# Editing a helical minibinder against a Kurthia thioesterase domain-containing protein

Target, a thioesterase domain-containing protein from Kurthia: MATIQDVIDGKIDIPESERLLGVKVIGGDMATNEVVCEWTIEEQHLNRAGIALGGFTAAVADVAIGYAGALVMEEGYTFTSVNLVTTFHRPIHLGTAIFTARLKRRGRTMLYGEVEITQEGKLVGDVVTSLMTFPVR

Starting binder, 94 residues: MSKEEERRELKMRIAMNTMKIFLLTLFIRQVRRRMRENRKENGGNTNTEEGRRLRRILEELQQKRKKAQKILSQLRDELDELKREDEKEGEESQ

The predicted pose of the binder on its target:
Amino acid sequence: MATIQDVIDGKIDIPESERLLGVKVIGGDMATNEVVCEWTIEEQHLNRAGIALGGFTAAVADVAIGYAGALVMEEGYTFTSVNLVTTFHRPIHLGTAIFTARLKRRGRTMLYGEVEITQEGKLVGDVVTSLMTFPVR
Amino acid sequence: MSKEEERRELKMRIAMNTMKIFLLTLFIRQVRRRMRENRKENGGNTNTEEGRRLRRILEELQQKRKKAQKILSQLRDELDELKREDEKEGEESQ
């Protein structure tokens, strides 16, 4: 568990789920509510055909969406996913894939999210999601 | 609201602000790196359109992070208070 000073310094413990997936935040853009994550695909992520398991791909997108949610939410509000719809355009191979997540508000209580997944400059998949927002109190 | 619900809500707010501080710190590092590159590209001159834009962005990011840090500190204090109350109740149940 990171200390409060570690968090203030931007040094946090990576959740076990993110460590297990091999995903990390590498950047983003505050002006467009964008978070960019890098997924390192290794042998443990592959299906029997030797390409990335679709479920892991969806999980990595969900991590990126979570960070984008934290970026856009006002204090005192949180969110939960209503759906997570993954479309696979190309097989995803060993190496690195880039997940670019953006969220926008759709009315008072909803966020709409998109994640573009690229590998070696090609669009290999995308994810769309709706998130319900609500006050914590 | 039950204490369990209150604890859960505090943990959610803590997680959100923790993620926000992490992201803002990353973005600040990105902007500072871009500022150094822009300065080098312009012979040390930071008074260019891009230089002014980057400074505005940095100031905004720093303010947002400071706000989140203050909120997180408050929330952690509140959670610690609830943990002490839970420990006291557990001792009485023994």

The binder's first helix lies across a largely nonpolar patch of the target, formed by the Val25–Gly28 strand, Val35, and the helical residues Tyr67, Ala70 and Leu71. Target loops add Met30, Met73, Glu75, Val136 and Arg137, and the binder's second helix reaches Met30 and Glu75. All structures and effects described here come from computer prediction, with nothing measured in the lab.

## Design 1: p.Phe22Gly and p.Lys64Leu

Binder Phe22 packs against target Ile12, Val25 and Tyr67, while Lys64 rests on target Met30. In the modelled complex, this variant binds less favorably than the starting binder.

Gly22 makes no lasting contact, and Leu64 only grazes Met30. Losing the ring is the likelier cause, since glycine leaves the patch uncovered and tends to destabilize helices.

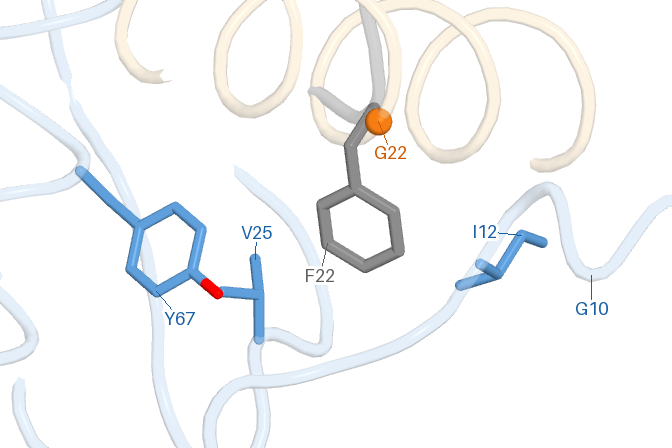
p.Phe22Gly near target Ile12, Val25 and Tyr67, with the old side chain gray, the new residue orange and the target blue. Each close-up shows one of several predicted models, with close polar atoms joined by dashes; a bond that most other predictions lack is treated as absent in the text.

## Design 2: p.Glu9Val and p.Phe27Glu

Binder Glu9 touches target Val136 and Arg137, and Phe27 covers target Gly27, Gly28, Met30 and Leu71. The prediction is that this variant binds less strongly than the best design so far, still the starting binder.

Val9 keeps only Val136. Glu27 hydrogen bonds to the Met30 backbone, but leaves Leu71 and sits near target Asp29. Trading nonpolar packing for like-charge repulsion probably hurts.

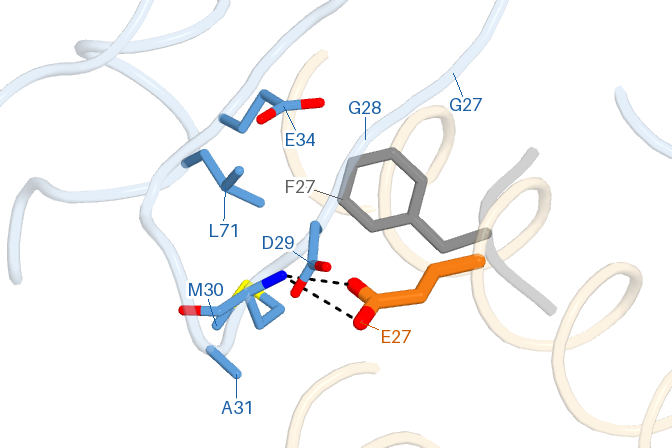
p.Phe27Glu beside target Gly28, Asp29, Met30 and Leu71.

## Design 3: p.Asn17Glu and p.Lys64Val

Binder Asn17 hydrogen bonds to target Glu75, and Lys64 lies against target Met30. Should the binder carry both edits, its affinity is expected to fall.

Neither new residue holds a contact, and binder Arg13 loses its salt bridge to Glu75. An acid may be unwelcome near Glu75, though the shorter side chain at 64 could also contribute.

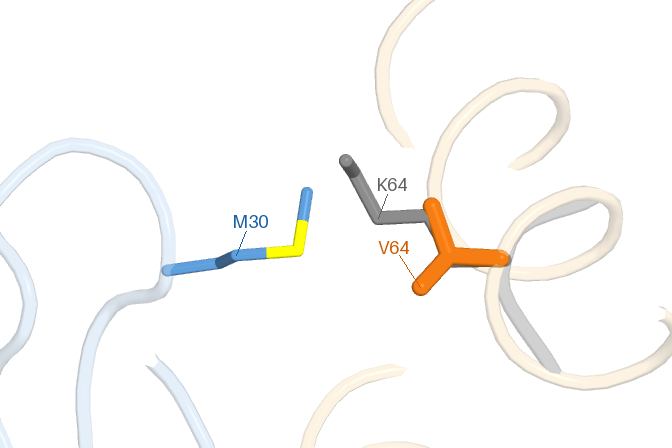
p.Lys64Val with target Met30.

## Design 4: p.Leu23Val and p.Leu61Ile

Binder Leu23 sits among target Val25, Val35, Tyr67 and Leu71, and Leu61 touches target Met30. The computed verdict on this pair is an improvement, so both edits carry forward.

Val23 retains Tyr67 and Leu71, and Ile61 retains Met30. Binder Lys20, Leu24 and Phe27 gain contacts with target Ala70, Leu71 and Asp29, respectively. A smaller residue at 23 may let the helix settle more snugly, although the two edits cannot be separated.

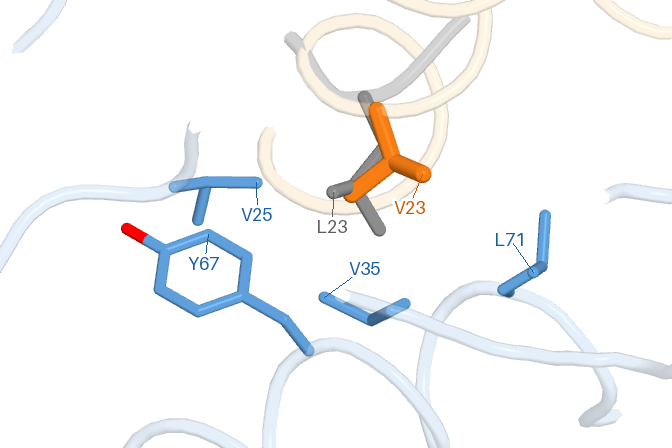
p.Leu23Val among target Val25, Val35, Tyr67 and Leu71.

## Design 5: p.Phe27Leu and p.Lys64Arg

Binder Phe27 now spans target Gly27 through Met30 plus Leu71, and Lys64 still touches Met30. Introduced together, these edits are predicted to be neutral for binding, and design 4 stays.

Leu27 keeps Gly28, Met30 and Leu71, while Arg64 adds a hydrogen bond to the Leu71 backbone. Either an aliphatic residue suffices at 27, or the new bond offsets the lost packing.

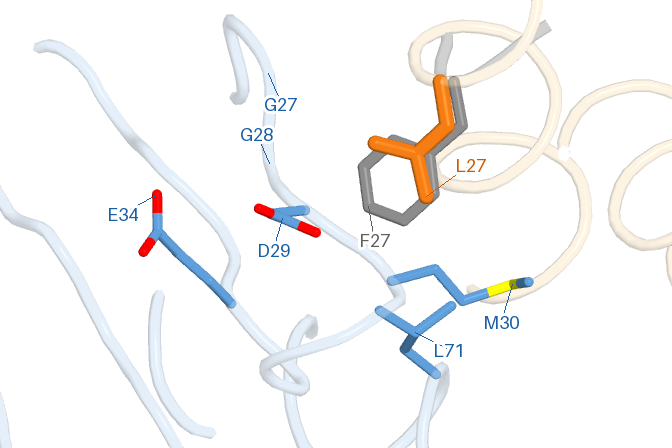
p.Phe27Leu beside target Gly28, Met30 and Leu71.

## Design 6: p.Met1Gln, p.Leu26Tyr and p.Ile71Val

Binder Met1 brushes target Arg137, Leu26 packs on target Val25, and Ile71 touches target Glu75. Modelled with the target, this variant binds less favorably than the best design so far.

Gln1 has no stable partner, Val71 keeps Glu75, and Tyr26 adds target Ile26. Meanwhile, binder Gln30 loses its packing on target Gly27, and Glu9 its salt bridge to Arg137. The bulky tyrosine may prop the helix away from the strand.

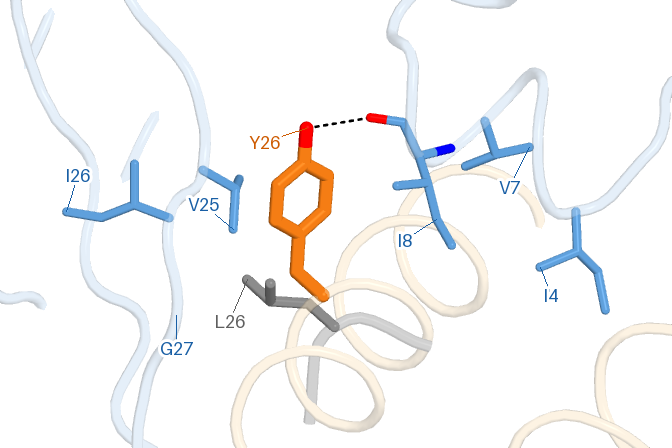
p.Leu26Tyr near target Val25, Ile26 and Gly27.

## Design 7: p.Glu9Asp, p.Phe27Tyr and p.Gln30Met

Binder Glu9 forms a salt bridge with target Arg137, and Phe27 covers target Gly27 through Met30 plus Leu71. Gln30 packs on Gly27 and hydrogen bonds to the Gly28 backbone. In the prediction, this variant seems to bind less strongly than the best design so far.

Asp9 loses the salt bridge, and Tyr27 gives up Gly27 while bonding to the backbone of target Glu34. The binder's new methionine keeps Gly27 but cannot replace the amide's hydrogen bond. That loss is one plausible cause among several.

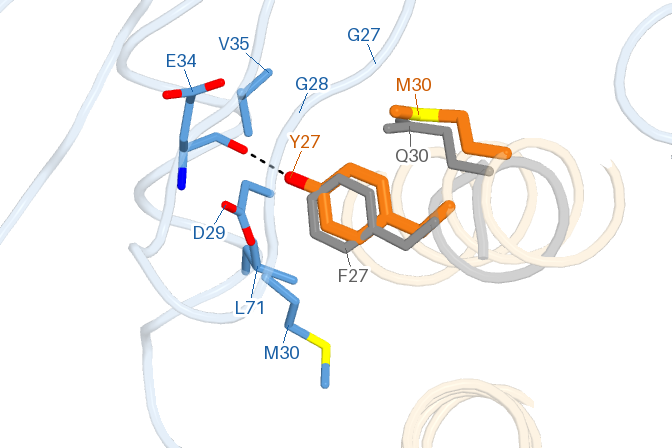
p.Phe27Tyr and p.Gln30Met near target Gly27, Gly28, Met30 and Glu34.

## Design 8: p.Met12Ile and p.Leu26Ala

Binder Met12 touches target Thr78 and Val136, and Leu26 touches target Val25. With both edits, affinity is expected to rise, and this becomes the best design so far.

Both replacements keep those partners. Binder Met16, Phe22 and Glu60 pick up target Thr78, Ile14 and Met30, respectively. Together with the Tyr26 result, this suggests that a small residue fits best against the strand, though Ile12 may share the credit.

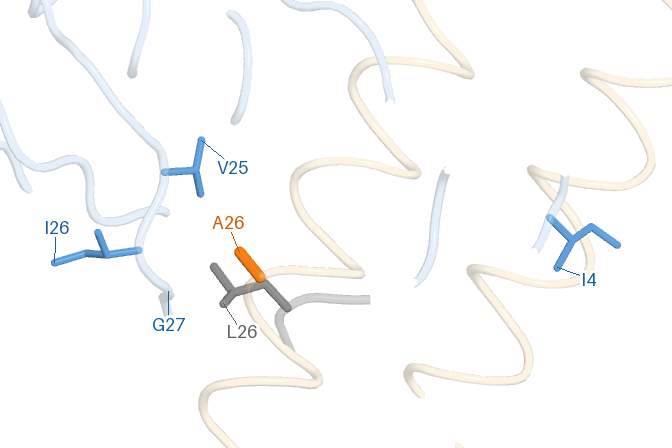
p.Leu26Ala facing target Val25, Ile26 and Gly27.

## Design 9: p.Glu9Val, p.Arg13Glu and p.Asp80Glu

Binder Glu9 packs on target Val136 and Arg137. Arg13 touches Val136 and pairs with target Glu75, while Asp80 has no regular partner. In short, the model calls this a neutral change, and design 8 stays.

Val9 keeps both contacts, and Glu80 makes none. Glu13 sits near the like-charged Glu75 but forms a salt bridge with Arg137. Lying between opposite charges, position 13 can apparently switch partners.

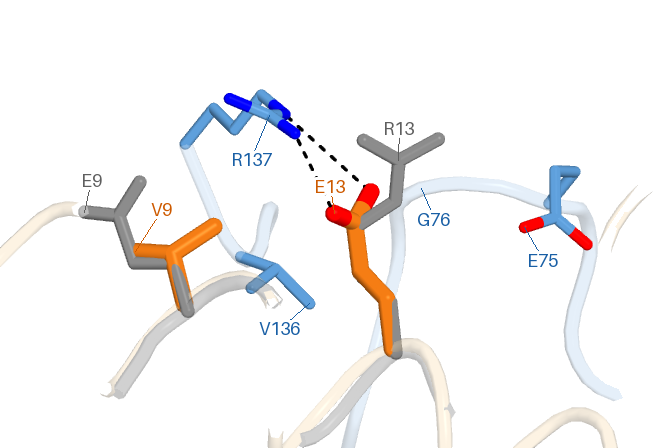
p.Arg13Glu and p.Glu9Val near target Glu75, Val136 and Arg137.

## Design 10: p.Met16Val, p.Phe22Tyr and p.Phe27Met

Binder Met16 touches target Ala70, Met73, Thr78 and Phe79. Phe22 packs on target Ile14, Val25 and Tyr67, and Phe27 covers target Gly27 through Met30 plus Leu71. In this binder, the three edits are a predicted improvement for binding, and all carry forward.

Val16 keeps only Ala70 and Met73, while Met27 keeps all of its predecessor's partners. Tyr22 preserves the ring's packing and adds a hydrogen bond to the Val25 backbone. That bond is an attractive explanation, but no variant isolates it.

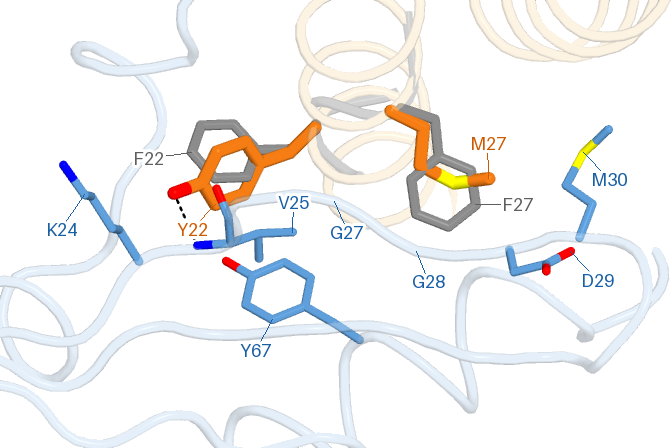
p.Phe27Met and p.Phe22Tyr near target Val25, Gly28, Met30 and Tyr67.

## Design 11: p.Glu49Pro and p.Glu87Ala

Binder Glu49 and Glu87 lie in the second helix, without lasting target contacts. In the computed complex, this variant binds about as favorably as design 10, which stays.

Neither replacement engages the target, which probably explains why even a proline makes little difference.

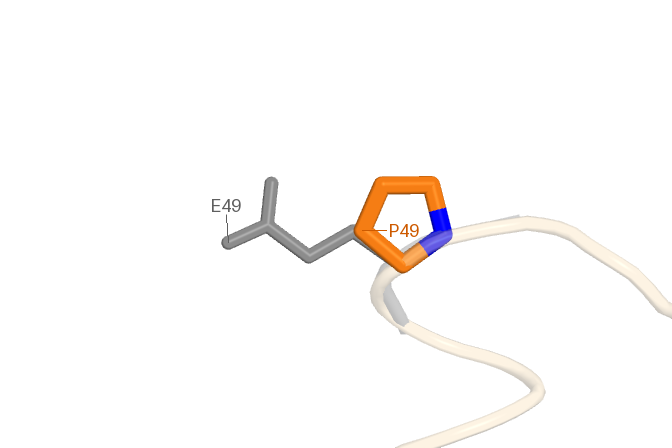
p.Glu49Pro, with no target residue close enough to draw.

## Design 12: p.Glu9Ala and p.Lys70Arg

Binder Glu9 lies against target Val136 and Arg137, while Lys70 has no steady partner. This variant is predicted to bind about as strongly as the best design so far and is not kept.

Ala9 only skims those residues, and Arg70 finds no partner. Packing at position 9 appears to contribute little.

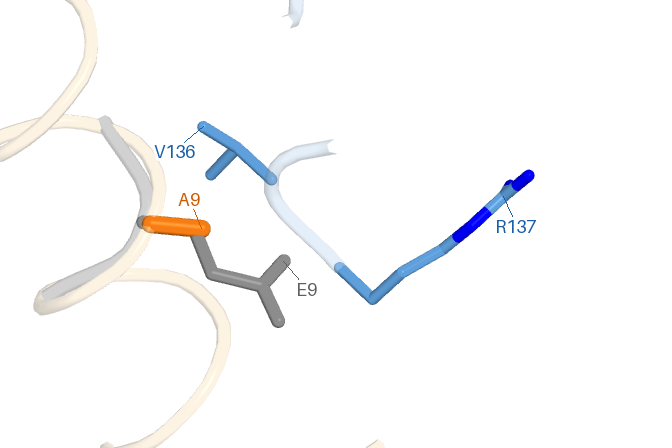
p.Glu9Ala near target Val136 and Arg137.

## Design 13: p.Glu9Ala, p.Asn17Arg and p.Asp77Ala

Binder Glu9 touches target Val136 and Arg137, Asn17 hydrogen bonds to target Glu75, and Asp77 makes no regular contact. Should the binder carry these edits, its modelled affinity holds steady, so design 10 stays.

Ala9 grazes Val136, and Ala77 stays uninvolved. Arg17 forms a salt bridge with Glu75 and bonds to the target Met73 backbone, but binder Lys20 loses its own bond to Met73. The exchange may simply cancel out.

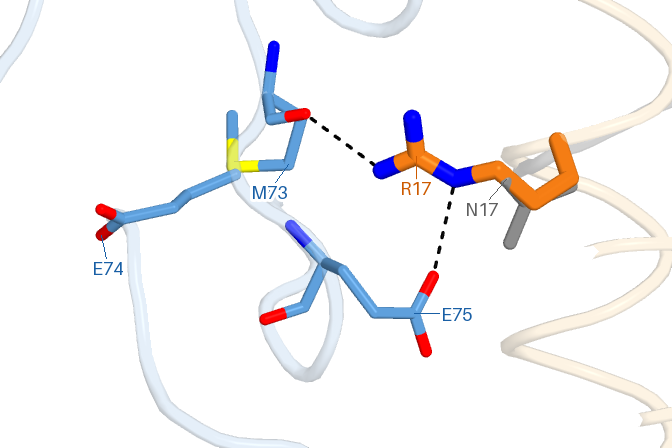
p.Asn17Arg beside target Met73, Glu74 and Glu75.

## Design 14: p.Met27Phe and p.Glu60Ala

Binder Met27 covers target Gly27 through Met30 plus Leu71, and Glu60 touches Met30. The predicted net effect is neutral, and neither edit is kept.

Phe27 has the same partners, while Ala60 hardly reaches Met30. Since phenylalanine returns without apparent cost, the gain in design 10 more likely came from Tyr22 or Val16.

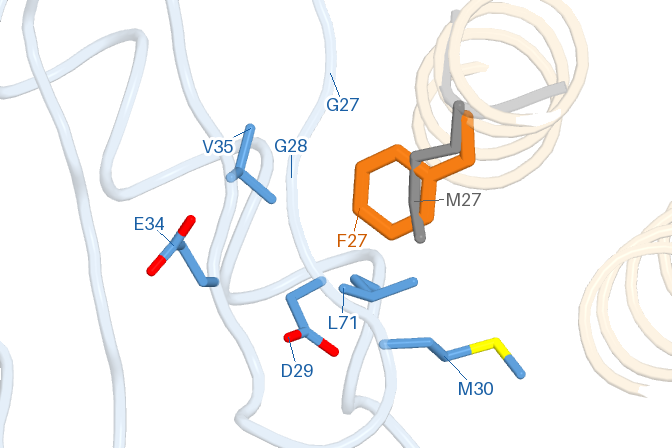
p.Met27Phe near target Gly27, Gly28, Met30 and Leu71.

## Design 15: p.Ile12Thr and p.Ile71Val

Binder Ile12 packs on target Thr78 and Val136, and Ile71 on target Glu75. Added to this binder, the pair is computed to be neutral for binding, so design 10 stays.

Both smaller, beta-branched replacements keep their partners. Val71 looks harmless here, which makes it a weaker suspect in design 6.

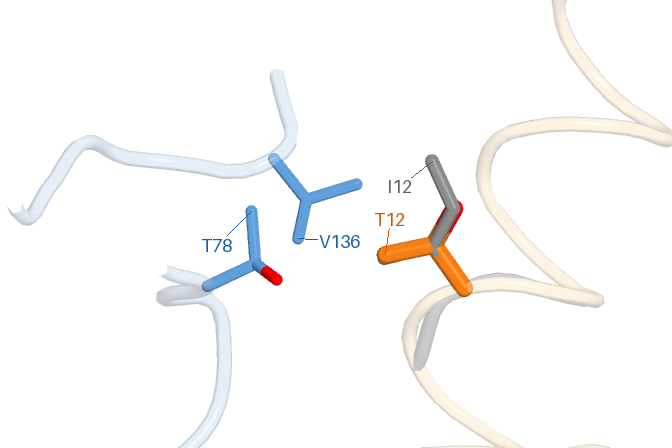
p.Ile12Thr beside target Thr78 and Val136.

## Design 16: p.Val23Leu and p.Gln30Ser

Binder Val23 now touches target Val35, Tyr67 and Leu71, while Gln30 packs on target Gly27 and bonds to the Gly28 backbone. In the model, this variant binds less favorably than the best design so far.

Leu23 keeps the same partners, but Ser30 loses the bond and only brushes target Ile26. Binder Val16 loses target Met73, and Lys20 loses Ala70 and Leu71. This partly reverses design 4, suggesting that leucine lifts the helix, though losing Gln30 could matter as much.

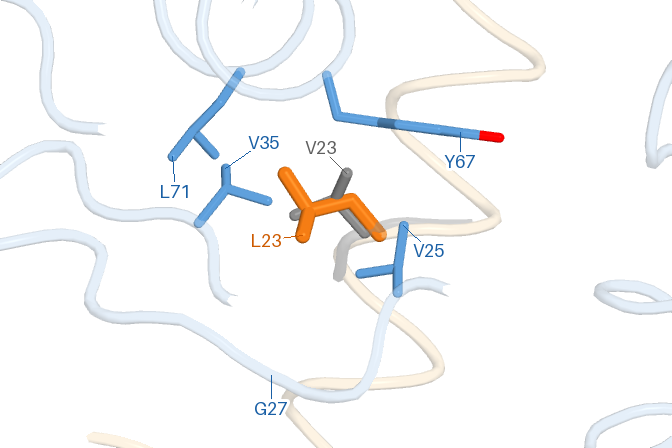
p.Val23Leu among target Val25, Val35, Tyr67 and Leu71.

## The resulting binder

Design 10 is the best overall, with a confidently modelled interface and far better predicted binding than the start. It carries p.Met12Ile, p.Met16Val, p.Phe22Tyr, p.Leu23Val, p.Leu26Ala, p.Phe27Met and p.Leu61Ile.

Final sequence: MSKEEERRELKIRIAVNTMKIYVLTAMIRQVRRRMRENRKENGGNTNTEEGRRLRRILEEIQQKRKKAQKILSQLRDELDELKREDEKEGEESQ

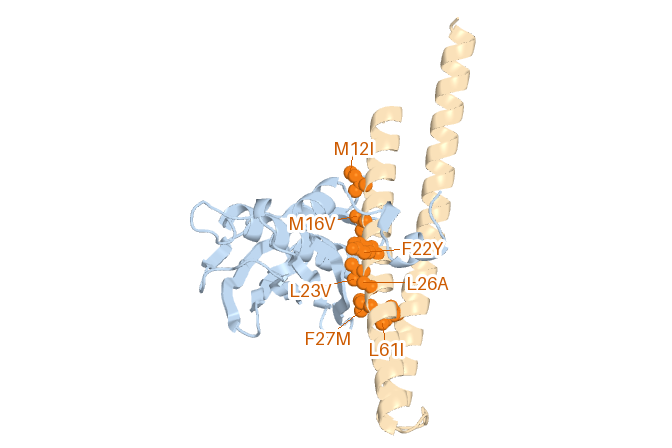
The final complex, with the target pale blue, the binder pale orange and side chains that differ from the start as orange spheres.

## What this target wants from a binder

Because the edits came in groups, these preferences are inferences. The predictions favor a closely seated first helix with compact nonpolar residues: binder Val16 on target Ala70 and Met73, Val23 on target Tyr67 and Leu71, and Ala26 on target Val25. Binder position 22 suits an aromatic ring, preferably tyrosine, and position 27 suits methionine, phenylalanine or leucine over target Gly28, Met30 and Leu71.

Around that core, they favor keeping binder Gln30 for its bond to the target Gly28 backbone, asparagine or arginine at 17 facing target Glu75, and lysine or arginine at 64 against target Met30. Binder positions 9, 12 and 13 look more forgiving.

The predictions argue against glycine at binder position 22, extra bulk at 23 or 26, and acids at 17 or 27, near target Glu75 and Asp29. An added hydrogen bond seems useful only when the surrounding contacts survive.